# Editing a minibinder against a Burkholderiales polyketide cyclase family protein

The target was a polyketide cyclase / dehydrase and lipid transport protein from Burkholderiales, or possibly one domain of it.

Target sequence: MELVKASGIAASTVIAVGPSKATDTVYHIHPTFNKLCIELNPHSQAVEILPALQSELRLHQIESRIYEAGTGGNNCEIWLHYVAYIEWAIPPFTNEYKTYLTTANLTLRNADGKVLSRSSYSLDPVYGMGKWSSMRSKIAPAVTAIVTGFEN

Starting binder sequence: DDIELYFDDDGRMILEFEDDVDLDEAYEELKKEFKKNPNMSEEVKDKFIELAYELELMMEAQNQ

Backbone model:
């Protein structure tokens, strides 16, 4: 009689909270740079995107300064333009409404307005996975994509 | 343990459980762990919330 000796391997479900993915990336070859200007978008309601963008750019050795539209003049060789959209919902384990980022479009331009690169974050349209992920983890892949041209 | 919660080397929060574990059980265990430390950082809190949300999505899929 042979015992069942190959059994005992348990099947497991694994759920991980990690970074999102960049989408719709366009990257044109251009010289490297170590600083850029971020144009403030007064129509974007996701104010916390600005510190998140600056933190992620610094990981790529890029310093940044924020300017109101129409300022900065000839001091800026590279511009980052952003559009961010938010929604409201009550997160699990809580009883108060909280905002979450649904879409962020990032565009790099030179001083002449020529697009150097662009990429986006979008909340998963099927199930909305990553809905409550941090601002930084949501936009990090898109920042990497506009700086390097790589999507994950 | 049938349900484990830990951080991997990349800093991702991992929820792992046997396939025969009820999703409701996993959710309640996650909620219990969330409430154990009310002073956790906002970063850790957000990871708990996202895991809970993803479990809610799985539970909704089972009921459809």
């Amino acid at each position: 009689m042979e015992l069942v000796k190959a059994s005992g391997i348990a099947a497991s479900t694994v759920i991980a909270v990690g970074p999102s993915k960049a989408t719709d990336t366009v990257y044109h070859i251009h010289p490297t740079f170590n600083k850029l200007c971020i144009e403030l978008n007064p129509h974007s309601q996701a104010v916390e995107i600005l510190p998140a963008l600056q933190s992620e750019l610094r990981l790529h050795q890029i310093e940044s300064r924020i300017y109101e539209a129409g300022t900065g003049g000839n001091n800026c060789e590279i511009w980052l333009h952003y559009v961010a959209y938010i929604e409201w919902a009550i997160p699990p384990f809580t009883n108060e409404y909280k905002t979450y980022l649904t879409t962020a479009n990032l565009t790099l331009r030179n001083a002449d307005g020529k697009v150097l690169s662009r990429s986006s974050y979008s909340l998963d349209p099927v199930y909305g996975m990553g809905k409550w992920s941090s601002m930084r983890s949501k936009i990090a892949p898109a920042v990497t994509a506009i700086v390097t041209g790589f999507e994950n | 343990d049938d349900i484990e919660l830990y951080f991997d080397d990349d800093g991702r929060m991992i929820l792992e459980f046997e396939d025969d574990v009820d999703l409701d059980e996993a959710y309640e265990e996650l909620k219990k762990e969330f409430k154990k430390n009310p002073n956790m950082s906002e970063e850790v809190k957000d990871k708990f919330i996202e895991l809970a949300y993803e479990l809610e999505l799985m539970m909704e899929a089972q009921n459809q």

Nothing was measured: all structures and effects on binding are computed predictions.

1. Consider serine in place of Asp19, in a binder loop. Relative to the starting design, which served as the baseline, predicted affinity was essentially unchanged. Aspartate had packed against the target's Ala11 and Ser12 and hydrogen-bonded to Thr13. The shorter serine kept only the packing and backbone hydrogen bond with Ala11, suggesting that the other contacts added little. The edit was not kept.

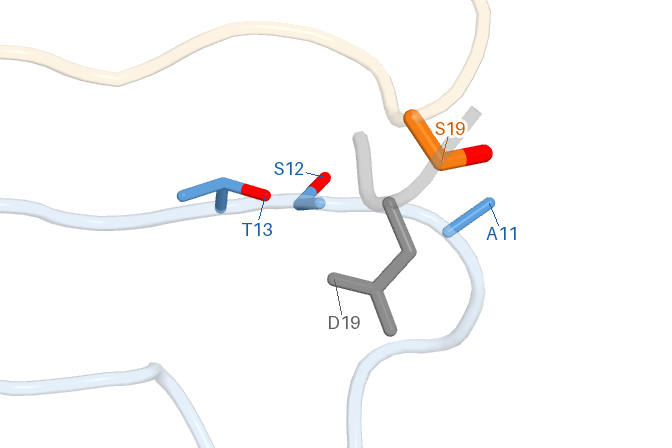
Serine in place of Asp19 near target Ala11, Ser12 and Thr13, with the old side chain gray, the new one orange and target residues blue. Dashes in these pictures mark polar contacts in a single prediction; only those that persist from model to model count as bonds in the text.

2. Introducing isoleucine in place of Leu57, in the binder's second helix, gave no real shift in predicted binding. Leucine had grazed the target's Tyr127, Gly128 and Met129, and isoleucine still grazed Tyr127 and Met129. Such a loose contact apparently did not distinguish between two hydrophobic side chains of equal size, and Leu57 stayed.

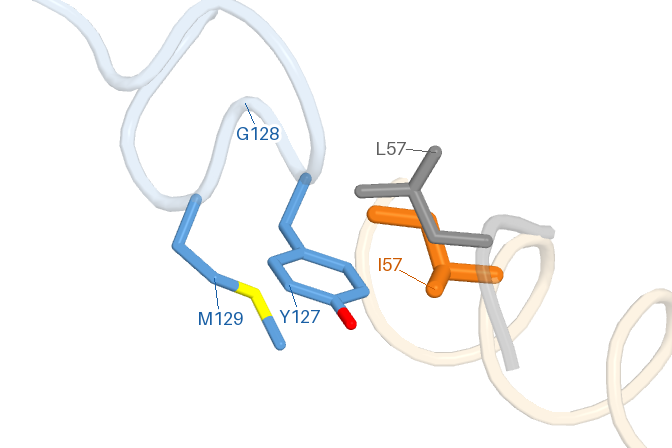
Isoleucine in place of Leu57, beside target Tyr127, Gly128 and Met129.

3. The variant with aspartate in place of Glu43, also in the second helix, was predicted to bind about as tightly as the baseline. Glutamate had made no consistent contact with the target, while aspartate just brushed its Ser134. The edit preserved the negative charge at the fringe of the interface and was not carried forward.

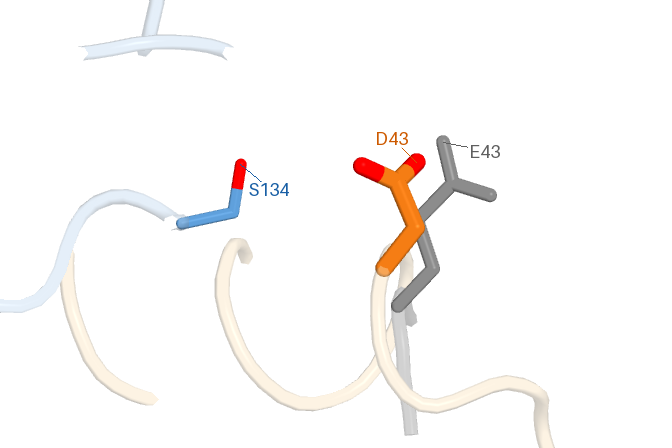
Aspartate in place of Glu43, with target Ser134.

4. For asparagine in place of Asp2, near the binder's amino terminus, the computed effect on binding was negligible. Neither residue made lasting contact with the target from this loop, so removing the charge had no evident interaction to disturb. The baseline stood.

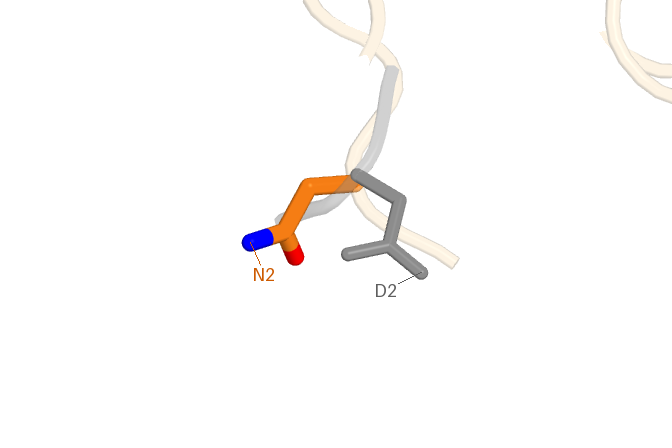
Asparagine in place of Asp2, with no target residue near enough to draw.

5. Valine in place of Glu16, in the binder's second strand, left an about equally good binder in the prediction. Both side chains packed against the target's Val14. Valine generally suits strands and hydrophobic neighbors, but glutamate's methylene groups may already have supplied what this contact needed. Glu16 was retained.

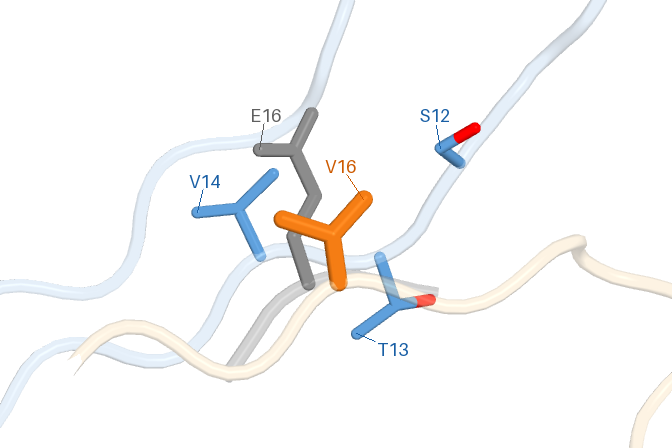
Valine in place of Glu16, alongside target Ser12, Thr13 and Val14.

6. Consider serine in place of Tyr53, in the binder's second helix. Predicted affinity fell far below the baseline. Tyrosine had rested against the target's Pro92, Lys131 and Trp132, bridging two loops, whereas the serine variant could not be placed reliably on the target. Serine keeps a hydroxyl but lacks the ring's reach and broad surface, which were probably what mattered. The edit was discarded.

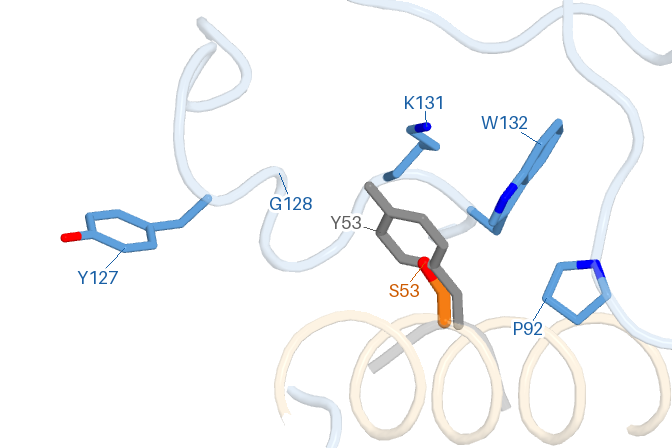
Serine in place of Tyr53, among target Pro92, Tyr127, Gly128, Lys131 and Trp132.

7. Introducing leucine in place of Glu16 produced no appreciable change in modelled binding. Leucine maintained the packing against the target's Val14 and also reached its Ser12. Together with the valine variant, this suggested that extra hydrophobic surface earned little at this strand position, even when it added a contact. Glu16 again stayed.

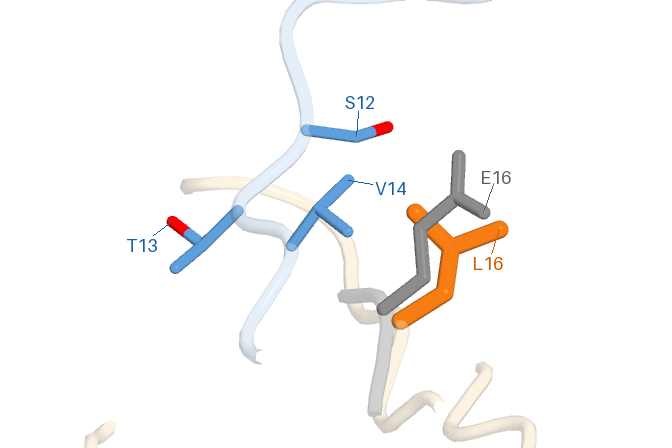
Leucine in place of Glu16, alongside target Ser12, Thr13 and Val14.

8. With valine in place of Ile14, in the binder's second strand, the modelled complex was about as tight as the baseline. Isoleucine had packed against the target's Ala16, while the smaller valine only skimmed target Val14, Ile15 and Ala16. That packing therefore seemed dispensable, although trimming it offered no advantage, and Ile14 remained.

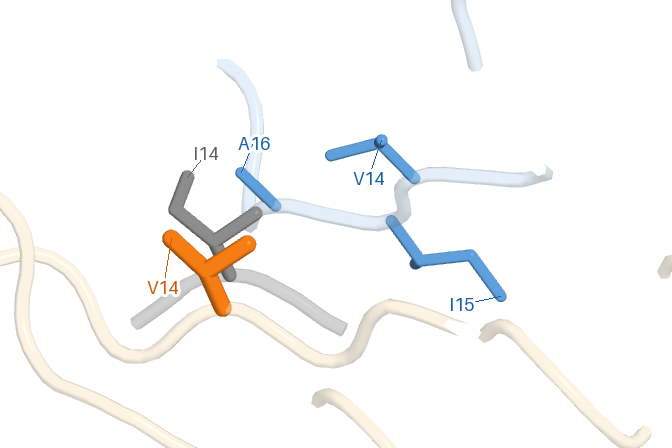
Valine in place of the binder's Ile14, facing target Val14, Ile15 and Ala16.

9. For phenylalanine in place of Leu55, in the binder's second helix, the predicted effect on binding was favorable. Both residues packed against the target's Ile15, and the larger ring may have covered that hydrophobic side chain better. Elsewhere, binder Ile49, Glu50 and Leu51 gained packing with target Thr94, Ser133 and Ala16, respectively. Binder Met13 and Glu50 lost hydrogen bonds to the backbones of target Val17 and Gly130, and binder Ile14 lost its packing against Ala16. The benefit could thus have involved a wider resettling of the interface. This variant became the baseline.

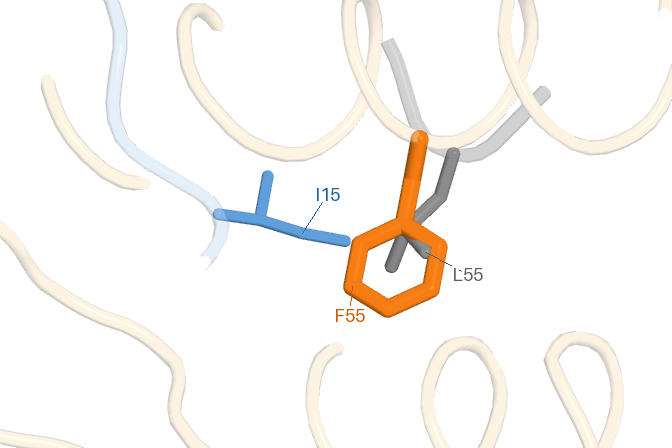
Phenylalanine in place of Leu55, next to target Ile15.

10. Tryptophan in place of Ile49, in the binder's second helix, left a far weaker predicted binder. In the baseline, isoleucine nestled against the target's Pro91, Thr94 and Trp132. With tryptophan, no dependable binding arrangement emerged, plausibly because its rigid double ring could not fit between these loops. The edit was dropped.

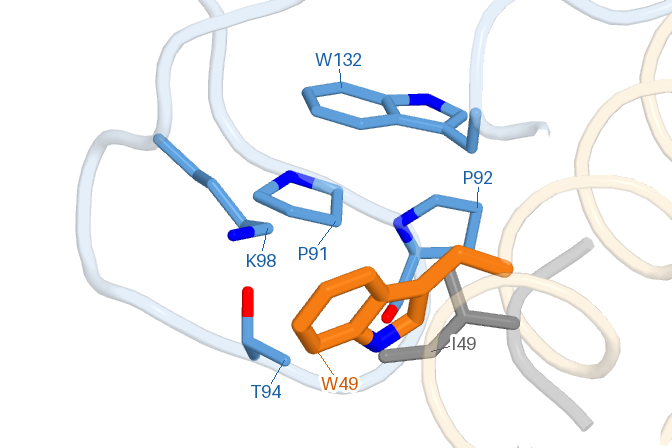
Tryptophan in place of Ile49, among target Pro91, Pro92, Thr94, Lys98 and Trp132.

11. Consider leucine in place of Met13, in the binder's second strand. Predicted affinity rose above the baseline. The local contacts did not explain this, since both residues only lightly touched the target's Ile15 and Ala16. The neighboring binder residue Arg12 gained a salt bridge with target Glu2, so the effect may have been indirect. Leu13 joined Phe55 in the new baseline.

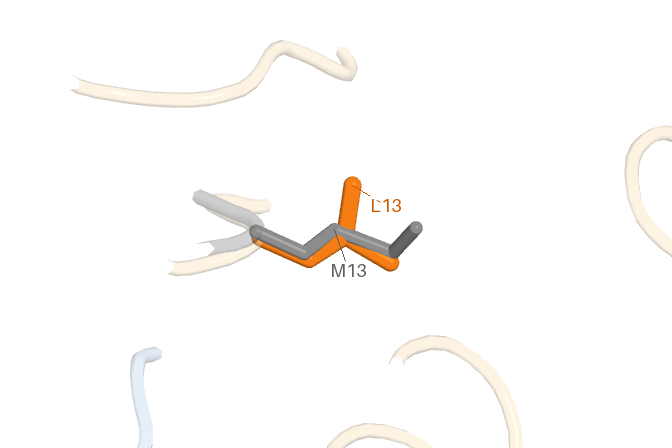
Leucine in place of Met13, with no target residue near enough to draw.

12. Introducing arginine in place of Glu54, in the binder's second helix, brought a steep decline in predicted binding. Glutamate had hydrogen-bonded to the backbone of target Met1 and Gly130 and packed against Met1, Val17 and Met129. Arginine kept only Met129, adding contact with target Ile15 and a hydrogen bond to the Ala16 backbone. Among other shifts, binder Glu50 traded its hydrogen bond with target Ser133 for one with Gly130. Arginine's side chain donates hydrogen bonds where glutamate's accepts them, so it probably could not fill the same role. Glu54 was kept.

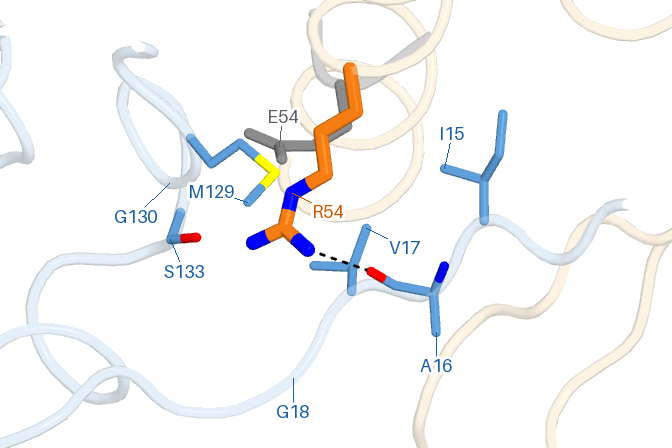
Arginine in place of Glu54, with target residues including Ile15, Ala16, Val17, Met129 and Gly130.

13. The variant with serine in place of Asp19, now built on the baseline containing Leu13 and Phe55, was expected to bind about as tightly as that baseline. Here aspartate also formed a salt bridge with the target's Lys5. Serine gave up that bridge and the contacts with target Ser12 and Thr13, but held on to Ala11. Even a salt bridge, it appeared, could be expendable. The edit was not adopted.

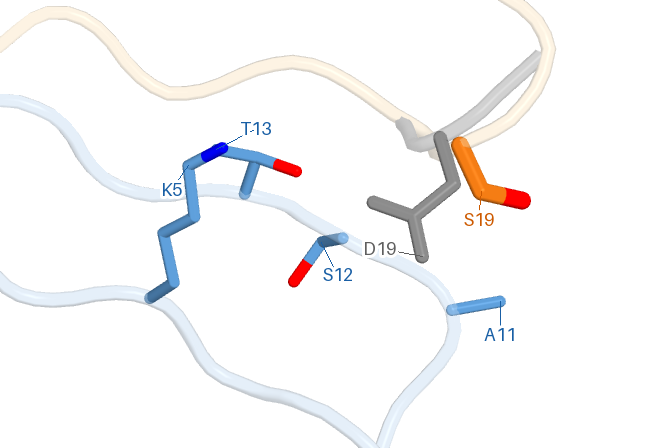
Serine in place of Asp19, near target Lys5, Ala11, Ser12 and Thr13.

14. For methionine in place of Phe34, in the binder's first helix, the computed effect on binding was neutral. Each side chain lay against the target's Phe93, suggesting that this position could do its job with a flexible hydrophobic group as well as with an aromatic ring. Phe34 stayed in the baseline.

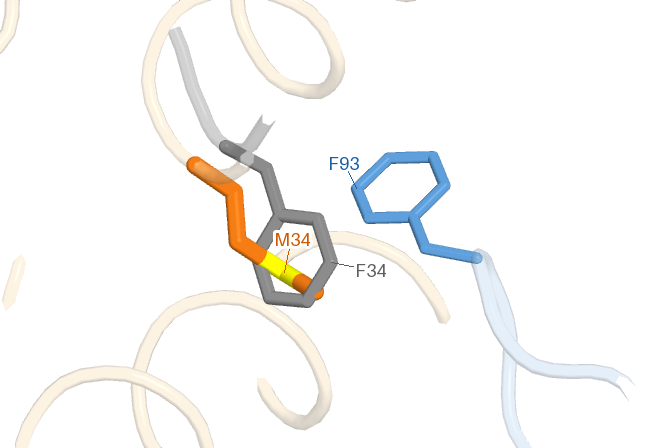
Methionine in place of Phe34, beside target Phe93.

15. Glutamine in place of Phe17, in the binder's second strand, made for a stronger predicted binder. The backbone hydrogen bond with target Thr13 survived, while the ring's packing against Thr13 and Ile15 disappeared. Binder Glu16 gained packing and a hydrogen bond with target Ser12, and binder Asp19 gained a backbone-to-backbone hydrogen bond with Thr13. Asp19 also lost a different bond to Thr13 and its packing against Ala11, and binder Leu51 lost its packing against target Ile15. A slimmer, polar side chain may have let the binder and target strands pair more favorably. This variant became the baseline.

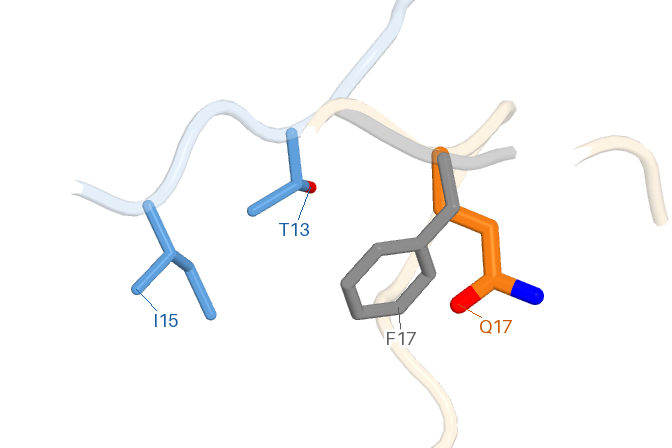
Glutamine in place of Phe17, with target Thr13 and Ile15.

16. Consider phenylalanine in place of Ala52, in the binder's second helix. Predicted affinity dropped sharply. Alanine had sat against the target's Pro92 and Phe93, and the variant yielded no trustworthy model of the complex. The small methyl group probably allowed a close approach to this loop that a bulky ring obstructed. Ala52 was retained.

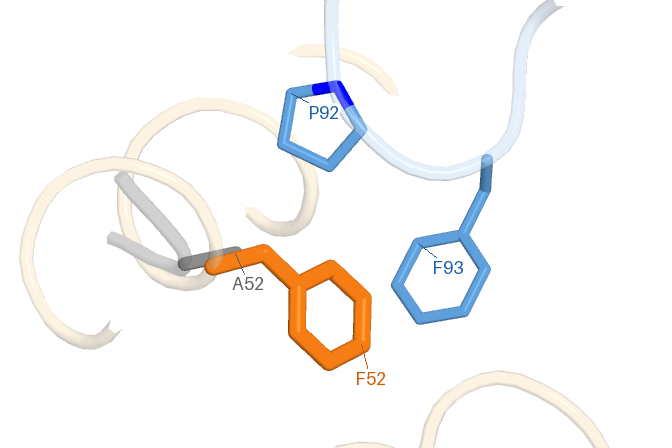
Phenylalanine in place of Ala52, next to target Pro92 and Phe93.

17. Introducing arginine in place of Ile49 gave no clear shift in predicted binding. Isoleucine now packed against target Pro91, Pro92 and Trp132. Arginine kept both prolines, lost Trp132 and hydrogen-bonded to Thr94, but brought its positive charge near the target's Lys98. These gains and costs may have cancelled. Unlike tryptophan, arginine is flexible, which could explain why its size was tolerated. The baseline was unchanged.

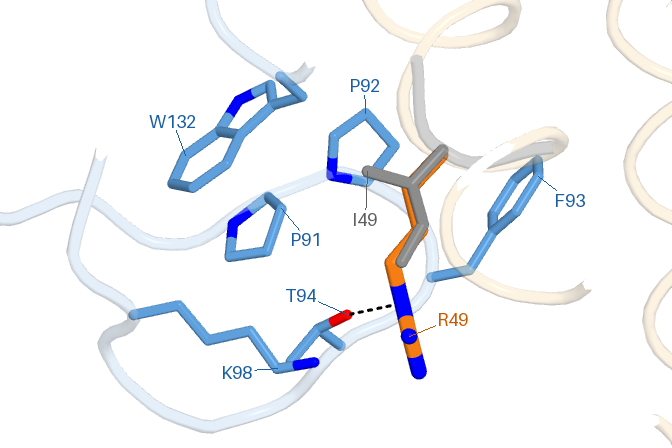
Arginine in place of Ile49, among target Pro91, Pro92, Phe93, Thr94, Lys98 and Trp132.

The best design carried leucine in place of Met13, glutamine in place of Phe17 and phenylalanine in place of Leu55. Its predicted binding was far better than that of the starting design, and its interface was modelled with confidence.

Final binder sequence: DDIELYFDDDGRLILEQEDDVDLDEAYEELKKEFKKNPNMSEEVKDKFIELAYEFELMMEAQNQ

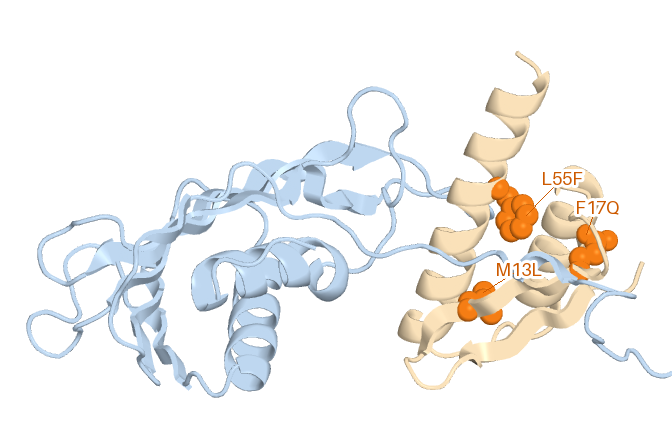
The final complex, with the target pale blue, the binder pale orange and side chains that differ from the start as orange spheres.

Along the target's Ala11 to Ile15, the predictions favored backbone pairing through binder Leu15, Gln17 and Asp19. Glutamine was preferred to phenylalanine at binder position 17, and leucine to methionine at 13, perhaps indirectly in both cases. The edits tried at 14, 16 and 19 made little difference. Target Ile15 was covered by binder Val21, Met58 and Phe55, with the aromatic ring favored over leucine at 55.

At the target's loops, the favored design surrounded Phe93 with binder Tyr27, Leu30, Lys31 and a hydrophobic residue at 34, while binder Asp46 paired with nearby target Lys98 and binder Glu50 engaged Trp132 and Ser133. The predictions favored a small side chain at binder position 52, an aromatic one at 53 spanning target Pro92 and Trp132, a hydrogen-bond-accepting glutamate at 54, and isoleucine or a flexible arginine at 49. They argued against bulky rings at 49 or 52, shrinking Tyr53 to serine, and reversing the charge at 54.